# Side-chain replacements in a minibinder against the NADH dehydrogenase 24 Kd subunit

A phenylalanine on a loop was the landmark of this site, with side chains from two binder helices gathered around it. The target was the respiratory-chain NADH dehydrogenase 24 Kd subunit from Bacillota, possibly a single domain of it, and the binder was a 72-residue minibinder. All structures and outcomes here were computed, so they are plausible predictions that no measurement has confirmed.

Target sequence: MDILVCIGSSCHLKGSRLVIQRLDELIKEKGLEQKLTLKGSFCMGQCANDGIAVKCQDQVYNLKPEGVDEFFENTILTKI

Starting binder: PNVEEAFANNEEYRTVAKVLRTIFDEIRAELGMSPDDPLTLDSLRKFIETTDDPHKRADVQDIYDIAAELMN

Here is the predicted structure of the unmutated complex.
């Protein structure tokens, strides 16, 4: 399952780095490297949103770094 | 200087480098480069100057700024 992280959200690449780093840590911790793939995406034209745009299974979520753990548990793990 | 190596060899950006592969592949394709051609700061600047998409321009400008910092 592909998880696309927008690299050009309102926080720029330095902000997207924090979300990417936490997702990668969780994937490793849960041993899900064979089921989950992180990819980068150009800005999707949703520049007015607060947070980092993340797309999974054609649904878009806006995440701050502190929201990644809840997103992983409640959304990502539910879909696999 | 290879932009991809600059990200991959930096501890803060190594995970980001894995994620940016899709972006770098698109940049090469838009510029008519081979998939094996190294991206340089000049490659990124050329993309910024020629793209018609303001979102892609802003995104690649951000990548350029970080890559230039890492390579200096």
């Amino acid at each position: 399952m592909d998880i696309l992280v927008c690299i050009g959200s309102s926080c720029h690449l330095k902000g997207s780095r924090l979300v990417i780093q936490r997702l990668d840590e969780l994937i490793k911790e849960k041993g899900l490297e064979q089921k989950l793939t992180l990819k980068g995406s150009f800005c999707m034209g949703q520049c007015a949103n607060d947070g980092i745009a993340v797309k999974c299974q054609d649904q878009v979520y806006n995440l701050k770094p502190e929201g990644v753990d809840e997103f992983f548990e409640n959304t990502i793990l539910t879909k696999i | 200087p290879n932009v991809e190596e600059a990200f991959a060899n930096n501890e803060e950006y190594r995970t980001v480098a894995k994620v940016l592969r899709t972006i770098f592949d698109e940049i090469r394709a838009e510029l008519g480069m081979s998939p094996d051609d190294p991206l340089t700061l000049d490659s990124l600047r050329k993309f910024i100057e020629t793209t018609d998409d303001p979102h892609k321009r802003a995104d690649v400008q951000d990548i350029y700024d970080i890559a230039a910092e890492l390579m200096n």

That phenylalanine, F42, followed a target strand running from L38 to S41. The site also included loop residues I7 to S9 and a helix bearing L13, K14, R17, I20 and D24. Binder helix 2 lay against the target's helix and strand, while helix 4 met the loops, L13 and K14.

Each mutant was made from, and compared with, the best design so far, called the incumbent.

## I23Y/K56I

The I23Y/K56I mutant was expected to be a weaker binder than the starting design. In helix 2, tyrosine kept the isoleucine's contacts with target I7, G40, S41 and F42 and added hydrogen bonds to the target backbone. In helix 4, I56 lay against F42 as the lysine had. The new bonds may not have repaid the cost of a bulkier ring or a lost charge.

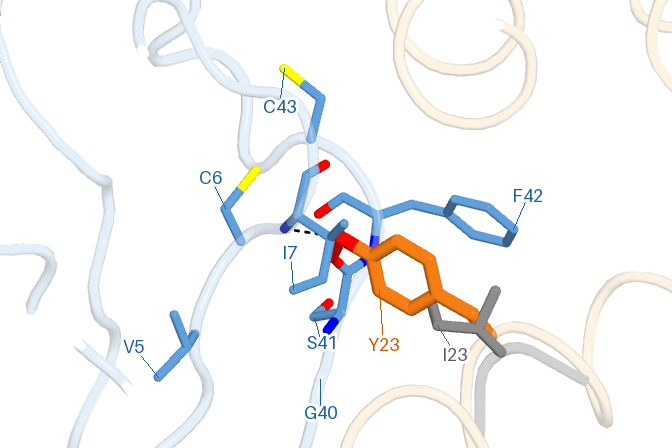
I23Y beside target I7, G40, S41 and F42, with the old side chain gray, the new one orange and target residues blue. These views use one predicted model apiece and draw its polar contacts as dashes; the discussion ignores those that don't recur across predictions.

## V16T/I66M

With V16T/I66M, predicted binding was about unchanged, and the starting design stayed. Binder V16 had rested on target L13 and R17, which the more polar threonine only grazed. Methionine at 66, in helix 4, preserved the packing on target L13 and K14, as one hydrophobic side chain often can for another.

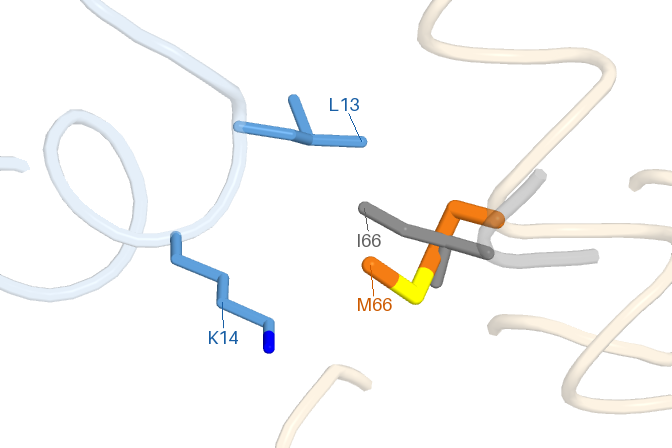
I66M next to target L13 and K14.

## T15Y/I23V

T15Y/I23V was expected to bind neither more strongly nor more weakly, and was not kept. Tyrosine at 15, in helix 2, reached target Q21 as well as D24. Valine at 23 held all the isoleucine's partners despite being one carbon smaller, and binder I27 came into contact with F42.

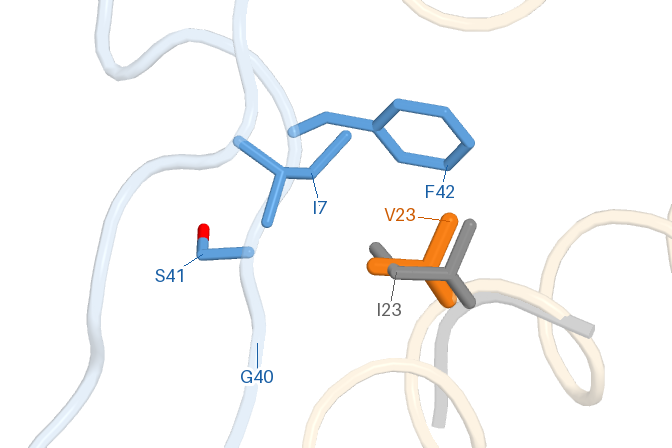
I23V among target I7, G40, S41 and F42.

## Y13W/V16T

The Y13W/V16T mutant was expected to be a stronger binder, and it became the incumbent. In helix 2, Y13 had touched only target R17, whereas tryptophan spread across L13, K14 and R17. T16 again made only glancing contact. Binder T22 gained packing on target K39 and a hydrogen bond to the G40 backbone, while binder K18 lost its salt bridge to D24.

A broad indole suits leucine and the aliphatic stems of lysine and arginine. Since V16T had brought no gain alongside I66M, tryptophan seemed the likelier cause, although it was never tested alone.

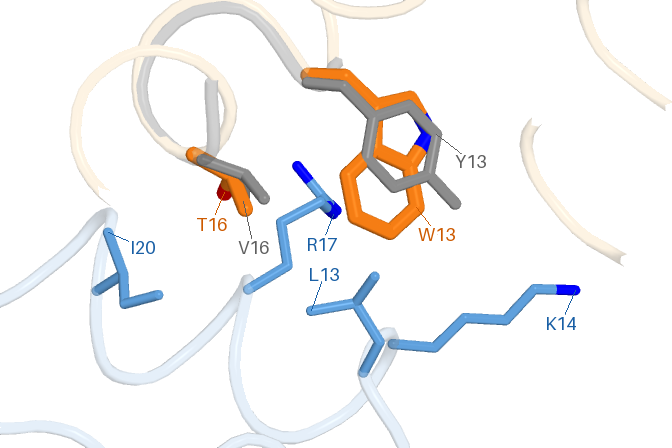
Y13W and V16T facing target L13, K14, R17 and I20.

## F7V/E26M

Weaker binding was predicted for F7V/E26M than for the new incumbent. Valine gave up the light touch that F7, in helix 1, had made on target L13. Methionine at 26, in helix 2, met F42 just as glutamate had. The K18 salt bridge returned, but packing was lost between binder T22 and target K39 and between binder I66 and target K14, which may have mattered more.

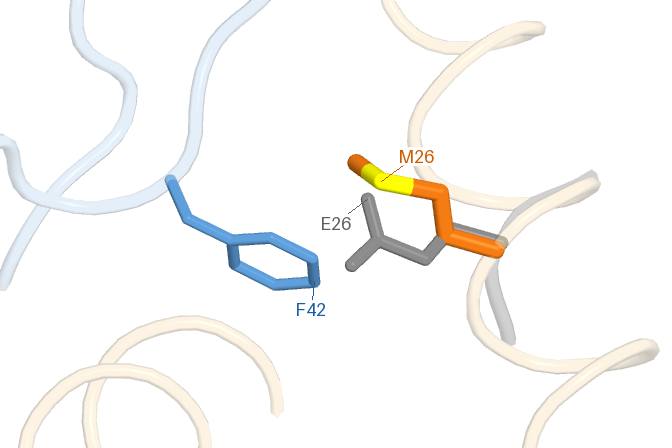
E26M beside target F42.

## W13F/D62E

W13F/D62E was expected to be a weaker binder. Phenylalanine retained target R17 but let go of L13 and K14. In helix 4, glutamate kept the hydrogen bond from D62 to the target L13 backbone and added packing on H12 and L13. The smaller ring's reduced coverage of the target helix was the more evident suspect.

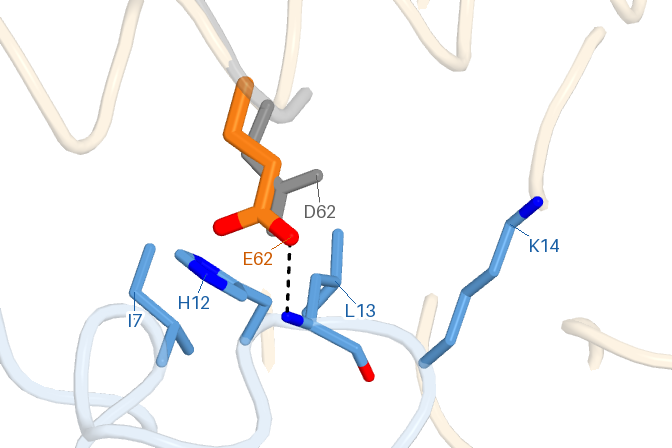
D62E near target I7, H12, L13 and K14.

## D59S/D62E

For D59S/D62E, expected binding was level with the incumbent, which remained. D59, in helix 4, had packed against target I7, G8 and F42 and hydrogen-bonded to the backbone of S9 and C43. Serine bonded to the backbone of I7 and G8 instead and still touched F42, while E62 bonded to that of C11 and L13. One set of polar contacts apparently substituted for another.

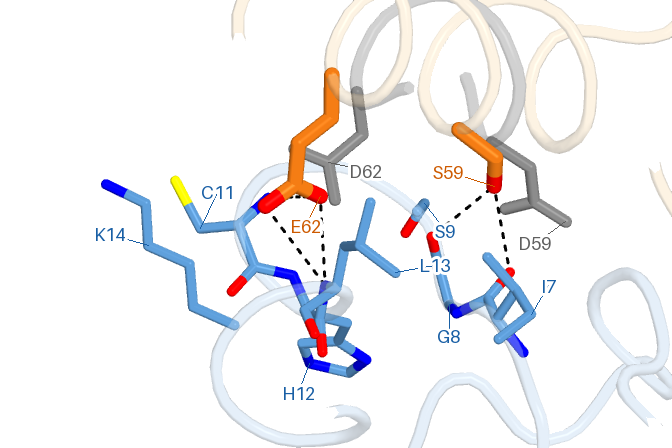
D59S and D62E along target I7, G8, S9, C11 and L13.

## V19I/E69D

The prediction for V19I/E69D was a weaker binder. Like valine, isoleucine at 19 in helix 2 sat against target I20, L38 and K39, with a main-chain hydrogen bond to G40. Position 69, in helix 4, had no lasting target contact before or after. The contacts did not explain the decline.

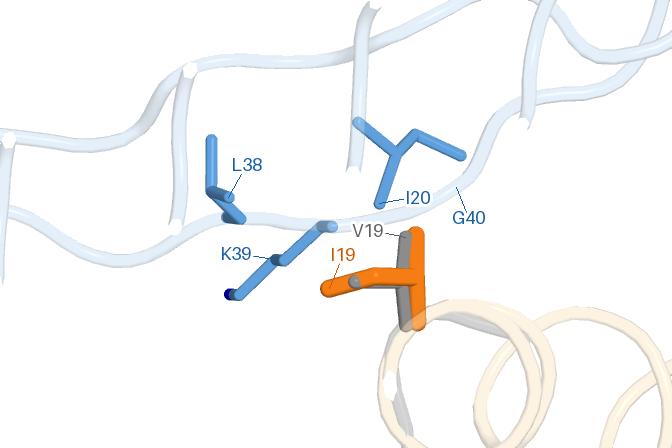
V19I beside target I20, L38, K39 and G40.

## V19E/D59T

V19E/D59T was also expected to bind more weakly. Glutamate kept the valine's contacts but placed a negative charge near target D24, in partly hydrophobic surroundings. Threonine at 59 exchanged hydrogen bonds with the target S9 and C43 backbone for bonding to I7. Charge repulsion was a plausible cost, though the two replacements could not be separated.

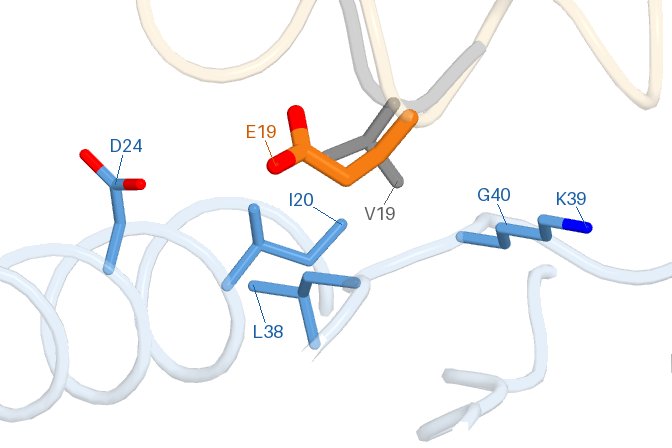
V19E with target I20, D24, L38, K39 and G40.

## I23F/H55D

Combining I23F with H55D gave a mutant expected to be a weaker binder. Phenylalanine found no partners beyond those of isoleucine. In helix 4, H55 had leaned on target C43, whereas aspartate merely brushed G45. Binder L20 and I66 lost target L13 and K14 respectively, suggesting that the ring, the new charge or both had shifted the fit.

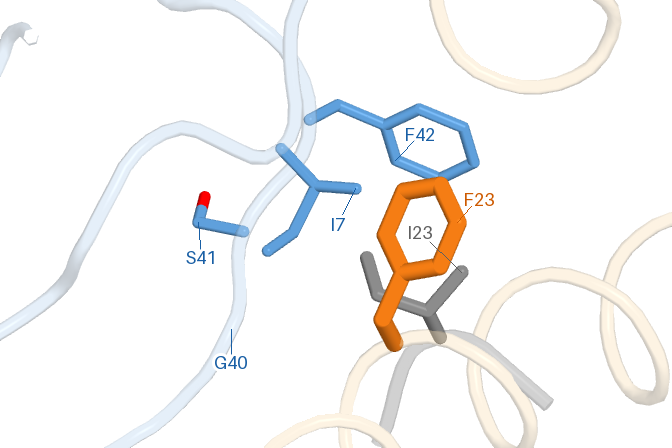
I23F against target I7, G40, S41 and F42.

## I27K/E69K

I27K/E69K was expected to be a far weaker binder. I27, in helix 2, had only skimmed target F42, and neither lysine made a stable target contact. Elsewhere, binder W13 lost target K14, L20 lost target L13, and T22 lost its hydrogen bond to G40. The added positive charge may have unsettled the binder's placement, but local contacts hardly accounted for so large a drop.

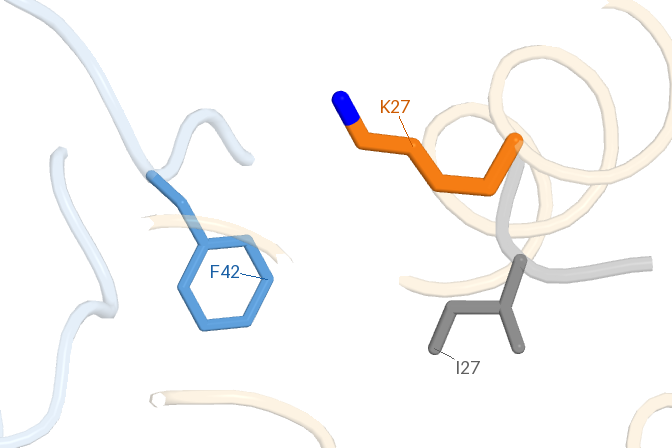
I27K near target F42.

## T16K/I66L

Predicted binding weakened with T16K/I66L. Lysine packed against target I20, while leucine held L13 but not K14. Binder L20 also came away from both target I7 and L13. A long, charged side chain near target R17 may have disturbed this hydrophobic patch, as may the altered branching at 66.

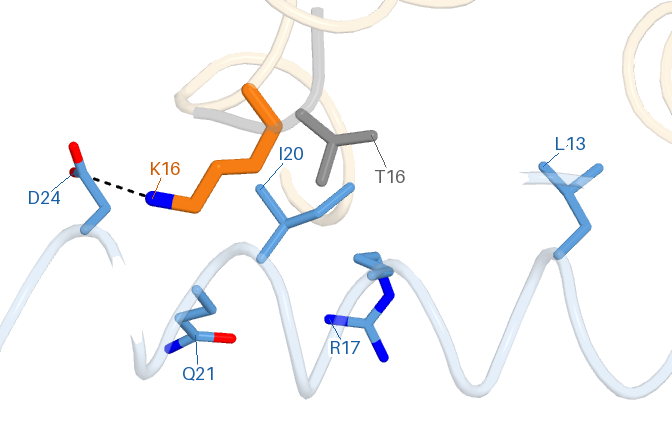
T16K among target L13, R17, I20, Q21 and D24.

## F7E/T15S

The F7E/T15S mutant was expected to be a weaker binder. Glutamate lost the faint contact between binder F7 and target L13. Serine stayed against target D24 and added a hydrogen bond to it, and the K18 salt bridge re-formed. Both mutants lacking F7 fared worse, hinting that its ring supported the interface edge or the binder's own fold.

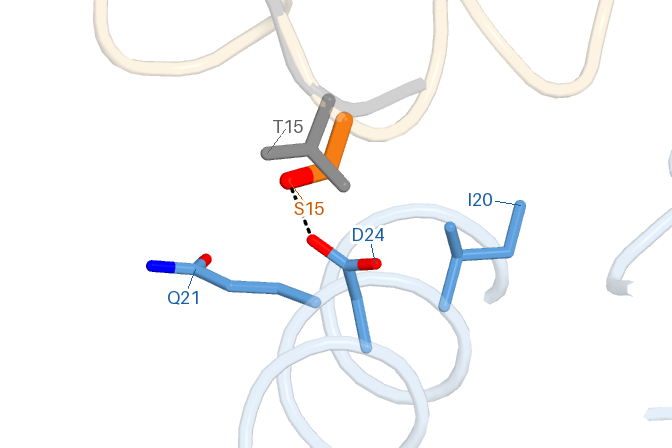
T15S beside target I20, Q21 and D24.

## V19Y/D59Y

For V19Y/D59Y, the expectation was a much weaker binder. Y19 hydrogen-bonded to target D24 but left K39. Y59 lay against target C6, I7, G8 and F42 without any of the aspartate's hydrogen bonds to the backbone. The rings were probably too large for one or both sites, and the loop backbone may have been left short of polar partners.

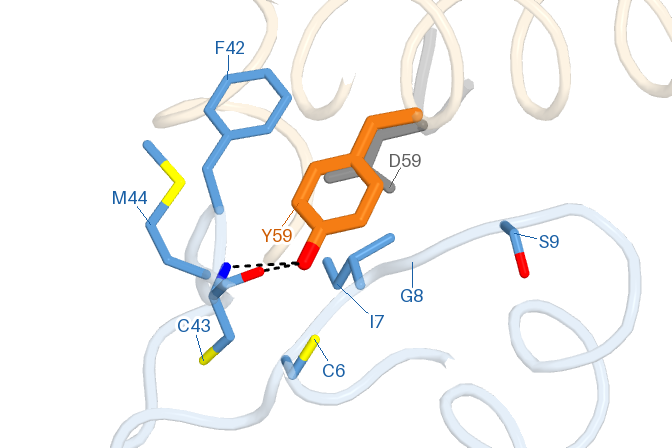
D59Y with target C6, I7, G8, S9, F42 and C43.

## L20K/D59S

L20K/D59S was expected to bind far more weakly. L20, in helix 2, had bridged target I7 and L13, but lysine kept only I7, and binder W13 slipped off L13 and K14. Serine here bonded to the target C43 backbone. Because D59S had been tolerated alongside D62E, placing a charge against hydrophobic residues was the likelier problem.

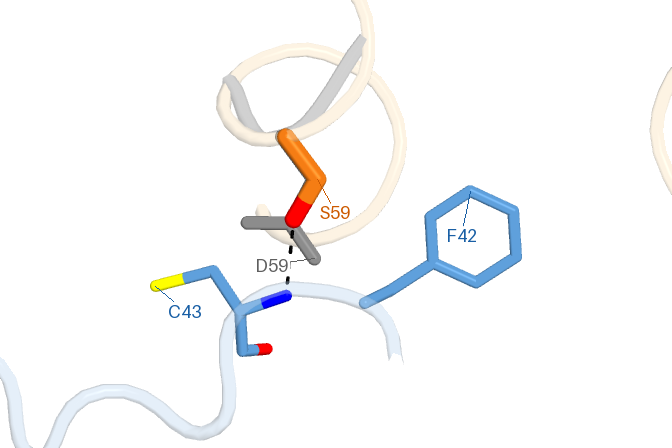
D59S near target F42 and C43, with the old binder overlaid on the new pose.

## H55L/E69Q

H55L/E69Q left expected binding essentially where it was, so the incumbent stood. Leucine rested on target C43 as histidine had, and position 69 remained off the interface. The C43 contact apparently did not require an imidazole ring.

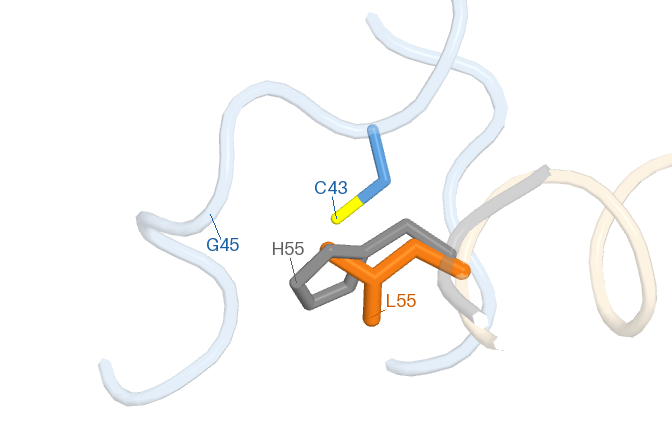
H55L next to target C43 and G45.

## I23W/I66S

The I23W/I66S mutant was expected to be a far weaker binder. Tryptophan touched target I7, S41 and F42 but not G40, and binder T22 lost its hydrogen bond there. Serine at 66 scarcely reached target L13 and lost K14. Excess bulk at the strand and missing hydrophobic surface at the helix could both have contributed.

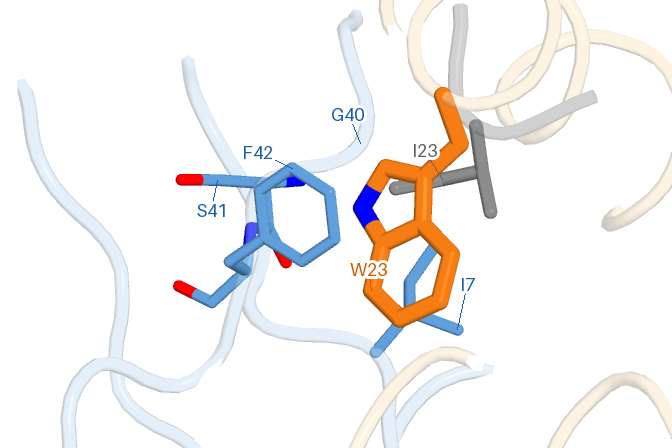
I23W beside target I7, G40, S41 and F42.

## I23V/D59S

I23V/D59S was expected to be a stronger binder and took over as the incumbent. Valine covered target G40, S41 and F42 but released I7. Serine packed against I7 and F42 and hydrogen-bonded to the I7 backbone. Binder I27 settled onto F42, and A58 onto target S9.

Smaller side chains may have let both helices sit more snugly around F42. Each replacement had appeared earlier with other partners and no gain, so the benefit may have depended on the combination.

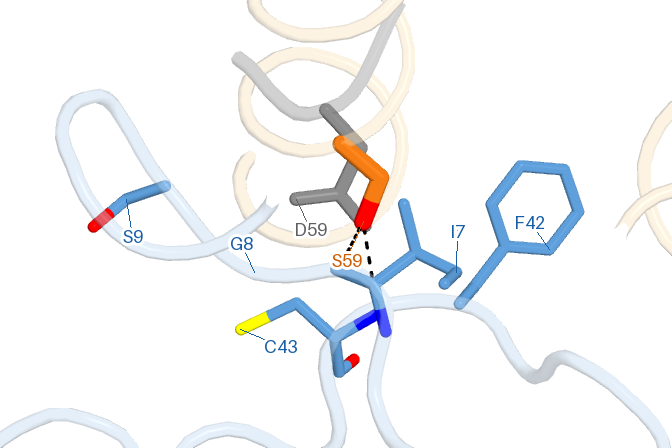
D59S among target I7, G8, S9, F42 and C43.

## A17G/V19T

With A17G/V19T, a stronger binder was again expected, and both replacements were kept. Position 17, in helix 2, made no persistent target contact as alanine or glycine. Threonine, close to valine in shape, preserved the packing on target I20, L38 and K39 and the main-chain hydrogen bond to G40. These unchanged contacts left the gain unexplained.

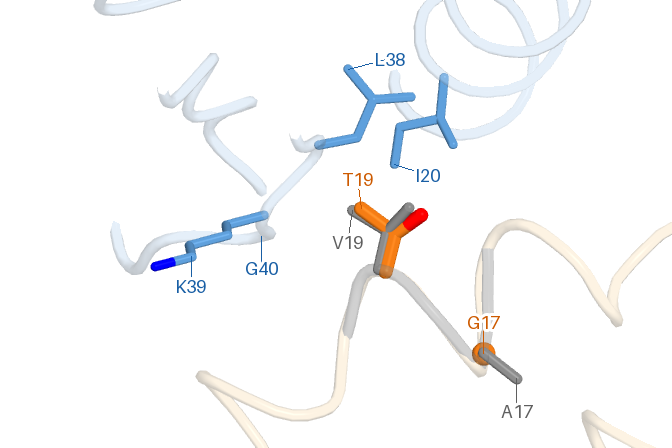
V19T and A17G, shown with target I20, L38, K39 and G40.

## The final design

The best design carried Y13W/V16T/A17G/V19T/I23V/D59S and was expected to be a far stronger binder than the start, with a confidently predicted interface.

Final binder: PNVEEAFANNEEWRTTGKTLRTVFDEIRAELGMSPDDPLTLDSLRKFIETTDDPHKRASVQDIYDIAAELMN

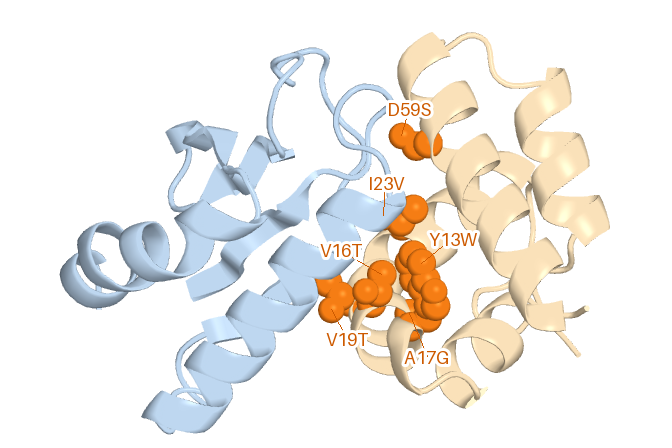
The whole final complex, with the target pale blue, the binder pale orange and side chains that differ from the start as orange spheres.

## What this target wants

Because replacements came in pairs, the preferences at single positions remained inferences. Along the target helix, the predictions favored broad hydrophobic cover: tryptophan at binder position 13 across L13, K14 and R17, leucine at 20 near I7, and isoleucine or methionine at 66. They also favored keeping binder F7.

Along the strand and around F42, they favored compact side chains. These were threonine at binder position 19, with its main chain bonded to G40, threonine at 22, valine at 23 and isoleucine at 27. In helix 4, serine at 59 and aspartate at 62 supplied hydrogen bonds to the target backbone.

The predictions disfavored mutants with aromatic rings at binder positions 19, 23 or 59, lysine at 16, 20 or 27, glutamate at 19, or serine at 66. Extra hydrogen bonds or a salt bridge to target D24 did not reliably strengthen predicted binding, and side chains sized to fit their sites appeared to matter more.